# Editing a minibinder against a spirochaete ferredoxin domain protein

The target is a (2Fe-2S) ferredoxin domain-containing protein from Spirochaetia.

Target sequence: MDDKLIVELCLGSSCFARGNAQTLGALESFITEGGYTDQVELVGHLCLGSCAKGPNIRIGEVTYHGLDTQSVLDLVRQALVDQEGS

Starting minibinder: NPPPRRMIIERIRRGDELTIIIEFDDGVVETVRLDLKRPGDRRTVNHDGREYIFIVVSKNLLEVIFIYPDGSTEAIILPIQERGRTTIVYN

The predicted pose of the binder on its target:
């Protein structure tokens, strides 16, 4: 199946969005260097509805708050492993 | 309620030159270039009643300001790296 993992980030220019810019850059590099361009779609939003709780990211159907960059990469890595094992 | 708009913003860095390729959801493509040695360097794109301002914050960060037809504004921050491509959902 050609289902893509959708990773969505809040990118508004609040103080939390600057952290998500760093995370987005790491995700873009991870996808390019790992050859995942056909398996992952990165989507930036102006607001995902919970900006007050820190950087918001949605990976697949699960929304996370306040994750650092490495935690996000680990979650995406695991989601891709799970997708490959199907 | 109209559906949210989508655009694809691709950033390609070659040394201190940043090329930004914007694909709007109607298929129109715009290209602008910014000088990463000049914080505050900016370019403006107008499309479908909206103004989009691309501003160098630093060698690593780009700001994009959306100016809507009613005069309201929103802004995002995007990373600058060798190559990045991200879909942006906005109003």
């Amino acid at each position: 199946m050609d289902d893509k993992l959708i990773v969505e980030l809040c990118l508004g220019s609040s103080c939390f969005a600057r952290g998500n810019a760093q995370t987005l850059g790491a995700l873009e590099s991870f996808i390019t260097e790992g050859g995942y361009t056909d398996q992952v779609e990165l989507v930036g939003h102006l607001c995902l509805g919970s900006c007050a709780k820190g950087p918001n990211i949605r990976i697949g159907e699960v929304t996370y708050h306040g994750l650092d960059t490495q935690s996000v990469l680990d979650l995406v890595r695991q989601a891709l492993v799970d997708q490959e094992g199907s | 309620n109209p559906p949210p708009r989508r655009m694809i913003i691709e950033r390609i860095r070659r040394g201190d030159e940043l090329t930004i390729i914007i694909e709007f959801d109607d298929g129109v493509v715009e290209t602008v270039r910014l000088d990463l040695k000049r914080p505050g360097d900016r370019r403006t794109v107008n499309h479908d009643g909206r103004e989009y301002i691309f501003i160098v914050v630093s060698k690593n960060l780009l700001e994009v300001i959306f100016i809507y037809p009613d005069g309201s504004t929103e802004a995002i921050i995007l990373p600058i790296q060798e190559r990045g491509r991200t879909t942006i959902v906005y109003n």

All structures and binding effects here are computed estimates that only experiments could confirm.

## 1. R33I

R33I left predicted affinity about the same. Binder position 33, in strand 3, had no steady contact with the target as either arginine or isoleucine. Elsewhere, the binder's Ile76 stopped resting against target Leu46, at no evident cost. The starting design remained the parent sequence, the one on which the next variant was built.

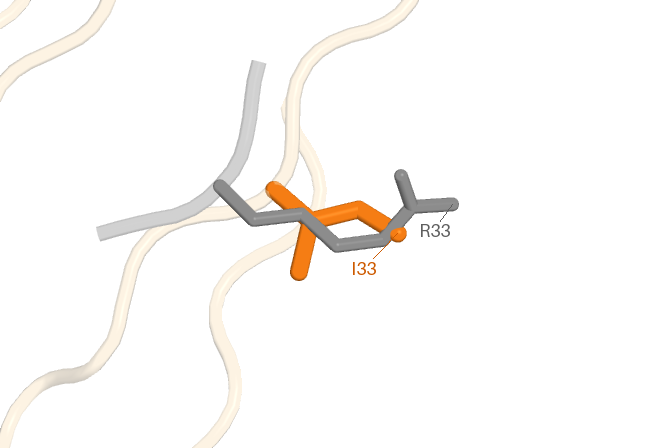
R33I, with no target residue near enough to draw; close-ups show the old side chain in gray, the new one in orange and target residues in blue. Throughout, dashed lines are the polar contacts of just the one model drawn; the description keeps to bonds found in a majority of the models.

## 2. F66S

With F66S, predicted affinity fell. The binder's Phe66, in strand 6, had lain against Leu46 in a target loop. Serine lost that contact, as did the binder's Tyr90. A small polar side chain probably could not cover the exposed leucine as an aromatic ring had, and Phe66 stayed.

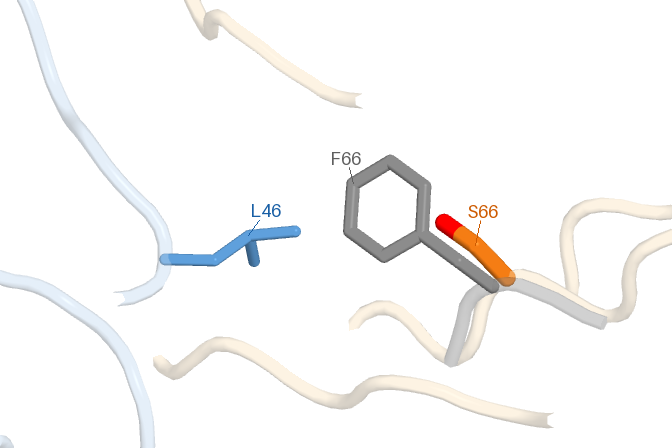
F66S beside target Leu46.

## 3. R11L + A75G + G84D

The predicted effect of R11L + A75G + G84D was strongly negative, and no reliable bound structure emerged. In the parent sequence, Arg11 in strand 1 formed a salt bridge with target Glu28, Ala75 made a backbone hydrogen bond with target Ser13, and Gly84 grazed Glu28.

Removing a positive charge and adding a negative one near that glutamate could both have been costly, while glycine may have loosened strand 7. Their shares could not be separated, and none was kept.

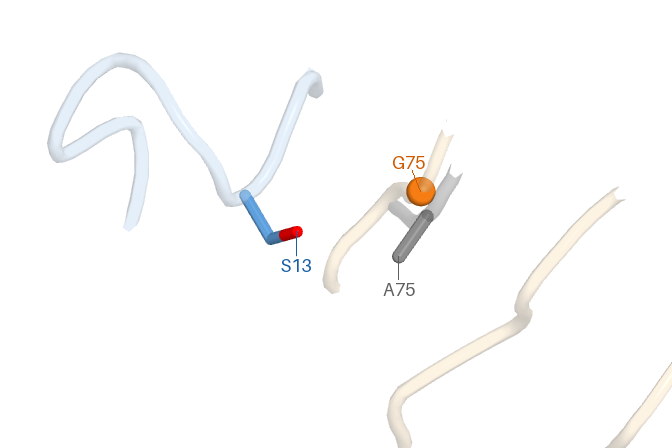
A75G beside target Ser13.

## 4. E74Y

E74Y had an essentially neutral predicted effect. Glutamate and tyrosine at this strand 7 position both leaned on target Leu46, suggesting that the contact did not depend on charge. The binder's Ile88 and Val89 gained contacts with target Gly44 and Val43, respectively, without a clear benefit. The parent sequence kept Glu74.

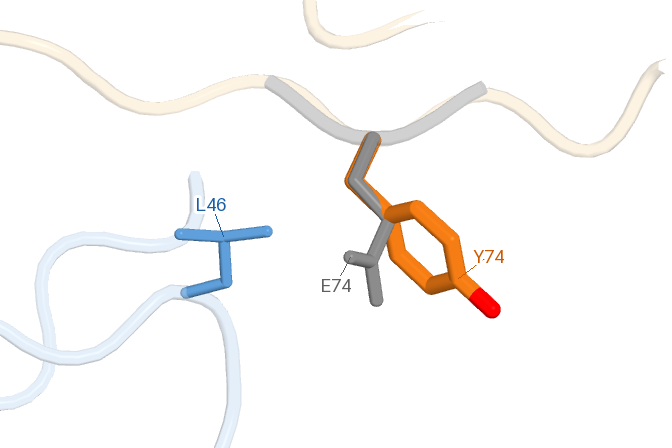
E74Y beside target Leu46.

## 5. R11H

Predicted affinity fell sharply with R11H, and the binder could no longer be placed with confidence. This time the arginine that paired with target Glu28 was the only residue changed. Histidine is shorter and mostly uncharged at neutral pH, so it probably could not sustain the salt bridge. Losing Arg11 might therefore also have been enough to explain variant 3. The edit was dropped.

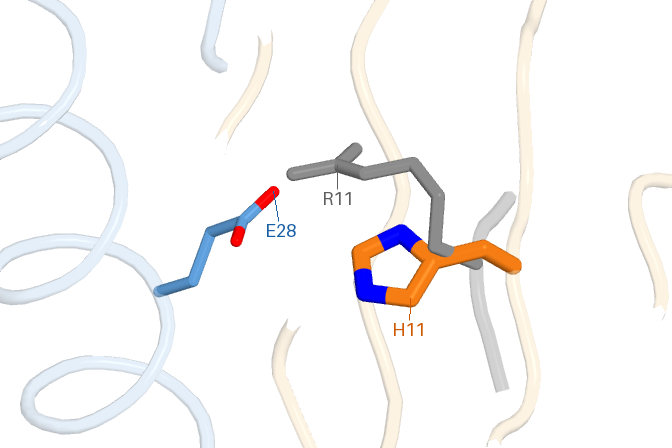
R11H beside target Glu28.

## 6. D16N + Y52F

For D16N + Y52F, the predicted effect was positive. Neither binder position, 16 in a loop or 52 in strand 5, touched the target steadily before or after, and the binder's Tyr90 lost its contact with target Leu46. The contacts did not explain the gain, and neither edit could be credited alone. Both entered the parent sequence.

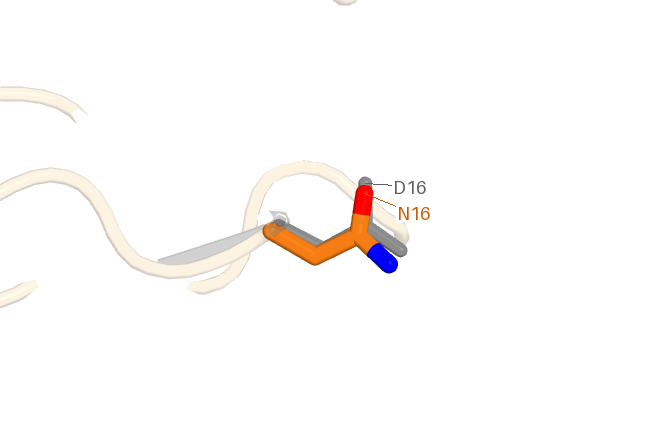
D16N, with no target residue near enough to draw.

## 7. T86V

T86V raised predicted affinity. The binder's Thr86, in strand 8, had nestled against target Leu24 and Leu42 while hydrogen bonding to Glu28. Valine gave up that bond, kept the leucine contacts and also reached target Val43. Meanwhile, binder Gln81 gained a hydrogen bond to target Ser29, and binder Ile88 settled against Gly44.

Valine has nearly the shape of threonine, with a methyl in place of the hydroxyl. The gain suggested that a nonpolar group of this size suited the hydrophobic patch between the target's helix and strand. Val86 was carried forward.

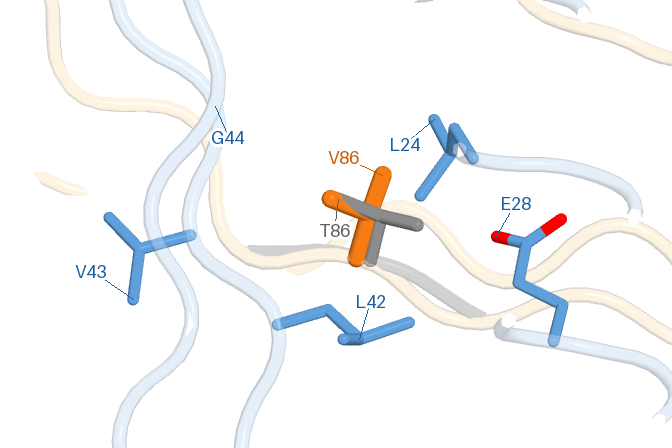
T86V among target Leu24, Glu28, Leu42, Val43 and Gly44.

## 8. I88N

I88N caused a large fall in predicted affinity. Both side chains lay against target Gly44, so the contacts alone did not explain it. Asparagine is polar and favors strands less than isoleucine does. It may have been costly to bury, or may have unsettled binder strand 8, where Thr87 and Val89 paired with the target's backbone. Ile88 stayed.

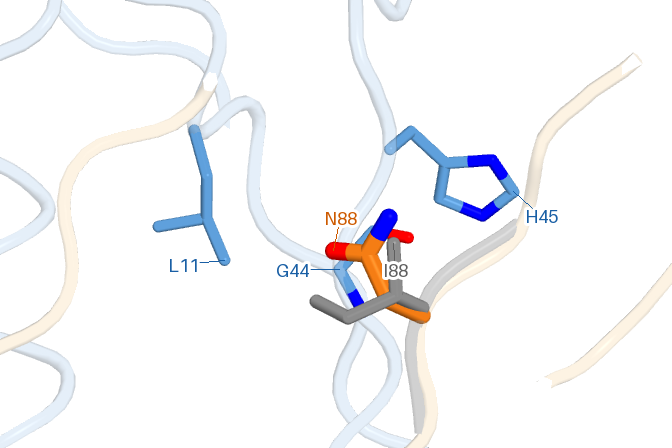
I88N near target Leu11, Gly44 and His45.

## 9. F66V + P79Q

The combination F66V + P79Q had a negative predicted effect. Valine only brushed target Leu46, which the binder's Phe66 had covered. In strand 7, Pro79 had sat against Leu24 and Gly25 of the target helix, whereas glutamine retained only Gly25.

A new backbone hydrogen bond from binder Val89 to target Leu46 did not compensate. Reduced hydrophobic packing was a plausible cause, consistent with F66S, though either edit could have been responsible. Neither was kept.

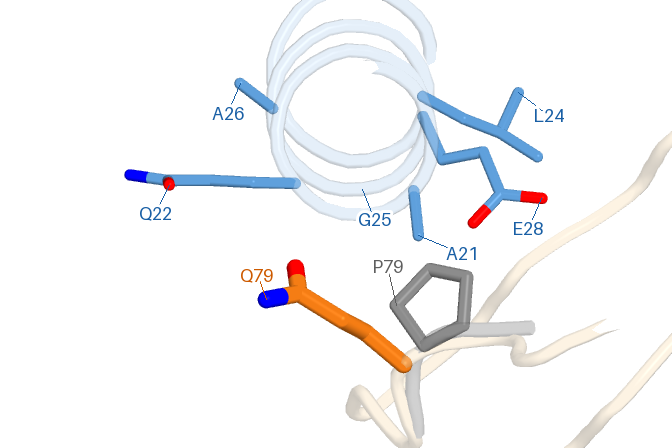
P79Q beside the target helix, including Ala21, Leu24, Gly25 and Glu28.

## 10. Q81K

Predicted affinity hardly moved with Q81K. From its binder loop, Gln81 had hydrogen bonded to target Ser29 and the backbone of Gly25. Lysine lost those bonds but still rested on Gly25. Such bonds may add little when water can replace them, or the positive charge near target Glu28 may have offset their loss. The parent sequence was unchanged.

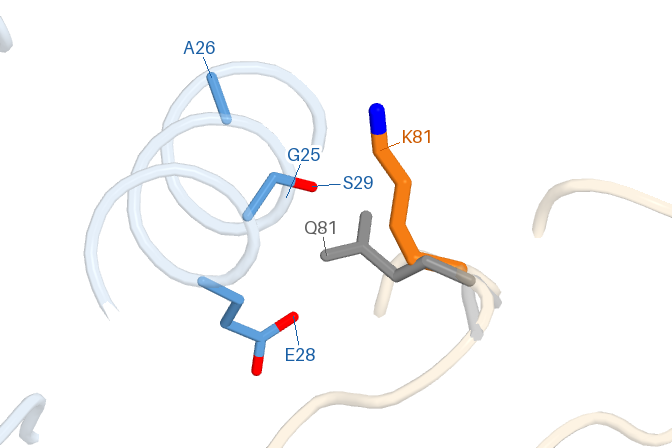
Q81K near target Gly25, Ala26, Glu28 and Ser29.

## 11. R85Y

R85Y lowered predicted affinity. The backbone at this strand 8 position still hydrogen bonded to target Glu28, and binder Ile77 gained contact with target Ala21, so no lost contact accounted for the fall. Arginine's charge may have helped near the acidic target even without a salt bridge. Arg85 was retained.

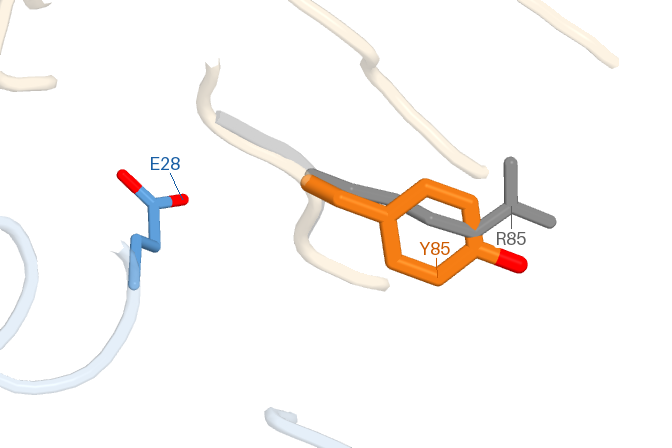
R85Y beside target Glu28.

## 12. R11K + N60H + I77P

With R11K + N60H + I77P, predicted affinity rose. Lysine preserved the salt bridge to target Glu28, supporting the idea that binder position 11 needed a long, positive side chain. Loop position 60 stayed clear of the target. Binder Ile77, whose backbone had initially bonded to target Leu11, by now only skimmed Leu11 and Ala21, while proline sat against Ala21.

The binder's Arg83 gained a backbone hydrogen bond to target Thr32, and the bonds from Ala75 to target Ser13 and from Gln81 to target Gly25 disappeared. This suggested a small shift along the helix, but no single edit could be credited. All three joined the parent sequence.

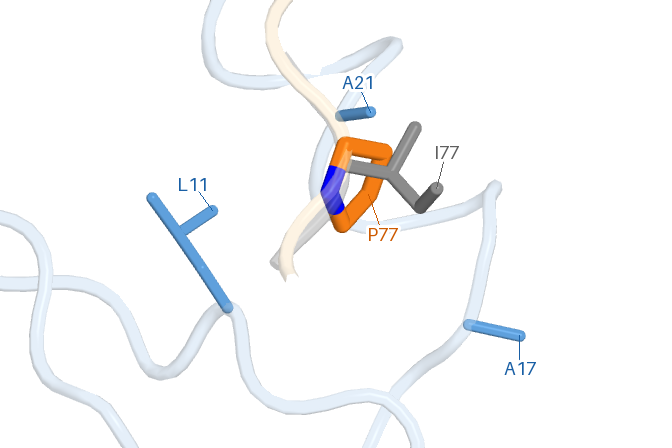
I77P near target Leu11, Ala17 and Ala21.

## 13. K11Q + E74D + Y90W

K11Q + E74D + Y90W sent predicted affinity steeply down. Glutamine barely reached target Glu28, and the salt bridge was gone. Binder positions 74 and 90 touched target Leu46 both before and after. Binder Gln81 moved against Glu28, while Val86 lost contact with target Val43.

The missing charge was the likeliest cause, given R11H, although the other edits could have contributed. The variant was set aside.

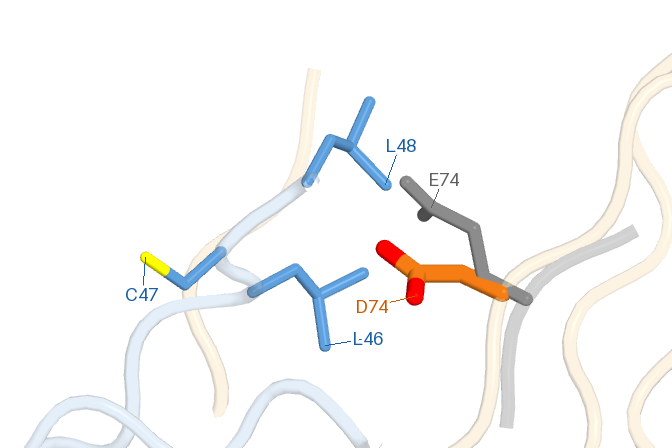
E74D near target Leu46, Cys47 and Leu48.

## 14. R85I + I88K

The pair R85I + I88K had a strongly negative predicted effect and yielded no dependable complex. It removed the binder's arginine near target Glu28 and put a charge where isoleucine had lain on target Gly44. Both positions had already proved sensitive to single edits, so both may have mattered here. The parent sequence stood.

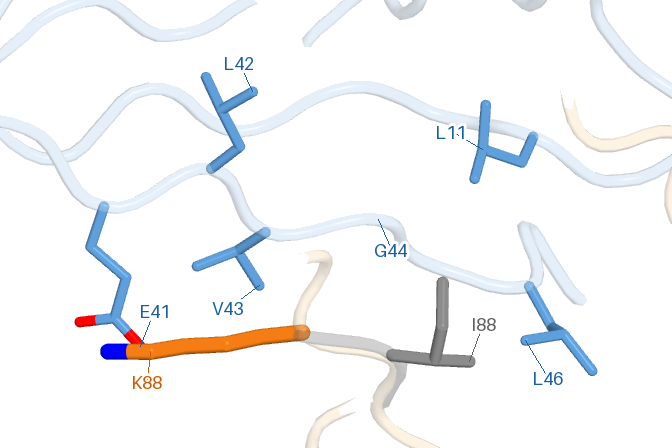
I88K, with the variant laid onto the earlier design's pose, near target Leu11, Glu41, Leu42, Val43, Gly44 and Leu46.

## 15. A75H

A75H made no clear difference to predicted affinity. The binder's Ala75 only grazed target Gly12 and Ser13, and histidine added an equally faint touch on Leu11. This strand 7 position apparently had room for a larger side chain but offered it little to grip. Alanine stayed.

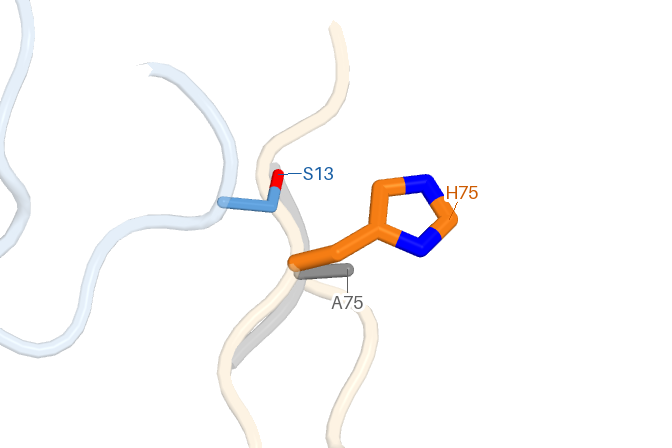
A75H beside target Ser13.

## 16. A75Q + I76W + G84R

Predicted affinity fell heavily for A75Q + I76W + G84R, with no trustworthy binding arrangement. Binder Ala75 and Gly84 had been marginal to the interface, but Ile76 had fitted against target Leu11 and Leu46. Since position 75 had tolerated histidine, crowding by tryptophan seemed more likely than harm from glutamine. Losing the flexibility of Gly84 was another possibility. None of the edits was adopted.

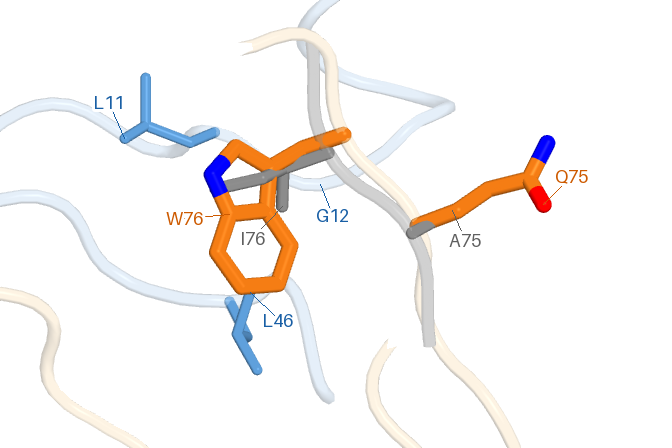
I76W and A75Q near target Leu11, Gly12 and Leu46.

## 17. I76L + V86L

The predicted effect of I76L + V86L was negative. Binder position 76 still met target Leu11 and Leu46, and position 86 still met Leu24, Leu42 and Val43. Binder Val89 also gained a backbone hydrogen bond to target Leu46.

The contacts thus gave no reason for the fall. Isoleucine and valine branch next to the backbone and favor strands, so leucine may have fitted less well at either site. Both edits were discarded.

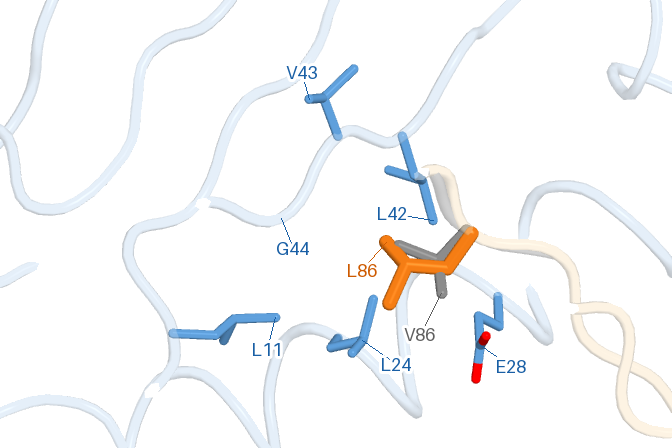
V86L among target Leu11, Leu24, Glu28, Leu42, Val43 and Gly44.

## What the predictions favored

The best design was variant 12, carrying R11K + D16N + Y52F + N60H + I77P + T86V. Its predicted affinity was far above that of the starting design, and its interface was modelled with confidence.

Final minibinder: NPPPRRMIIEKIRRGNELTIIIEFDDGVVETVRLDLKRPGDRRTVNHDGREFIFIVVSKHLLEVIFIYPDGSTEAIPLPIQERGRVTIVYN

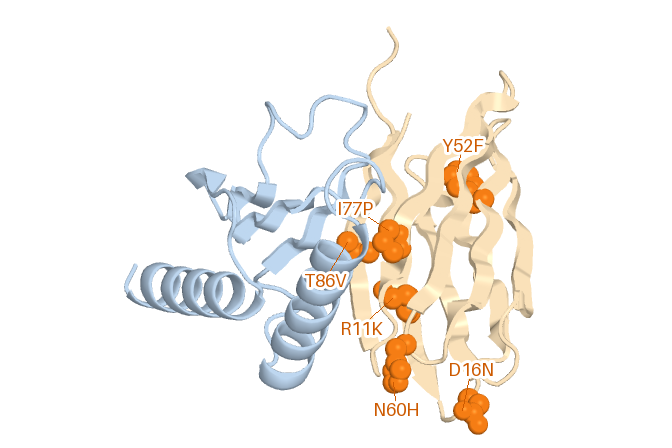
The final complex, with the target in pale blue, the binder in pale orange and side chains that differ from the start as orange spheres.

The predictions favored a binder whose strand 8 paired, through Thr87 and Val89, with the backbone of target Leu42 and Gly44. Nonpolar, beta-branched side chains suited this region: binder Val86 against target Leu24, Leu42 and Val43, Ile88 over Gly44, and Ile76 against Leu11 and Leu46. Target Leu46 was best covered by the large ring of binder Phe66, with Glu74 and Tyr90 alongside. Binder Pro77 and Pro79 lay against the target helix, though neither was tested alone.

At target Glu28, the predictions favored lysine or arginine at binder position 11, with Arg85 nearby. Binder positions 33, 74, 75 and 81 each tolerated a substitution without gain. The changes to avoid were removing the positive charge at 11 or 85, shrinking Phe66 and making position 88 polar. On the less certain evidence of combined edits, the predictions also disfavored tryptophan at 76 and leucine at 76 and 86 together.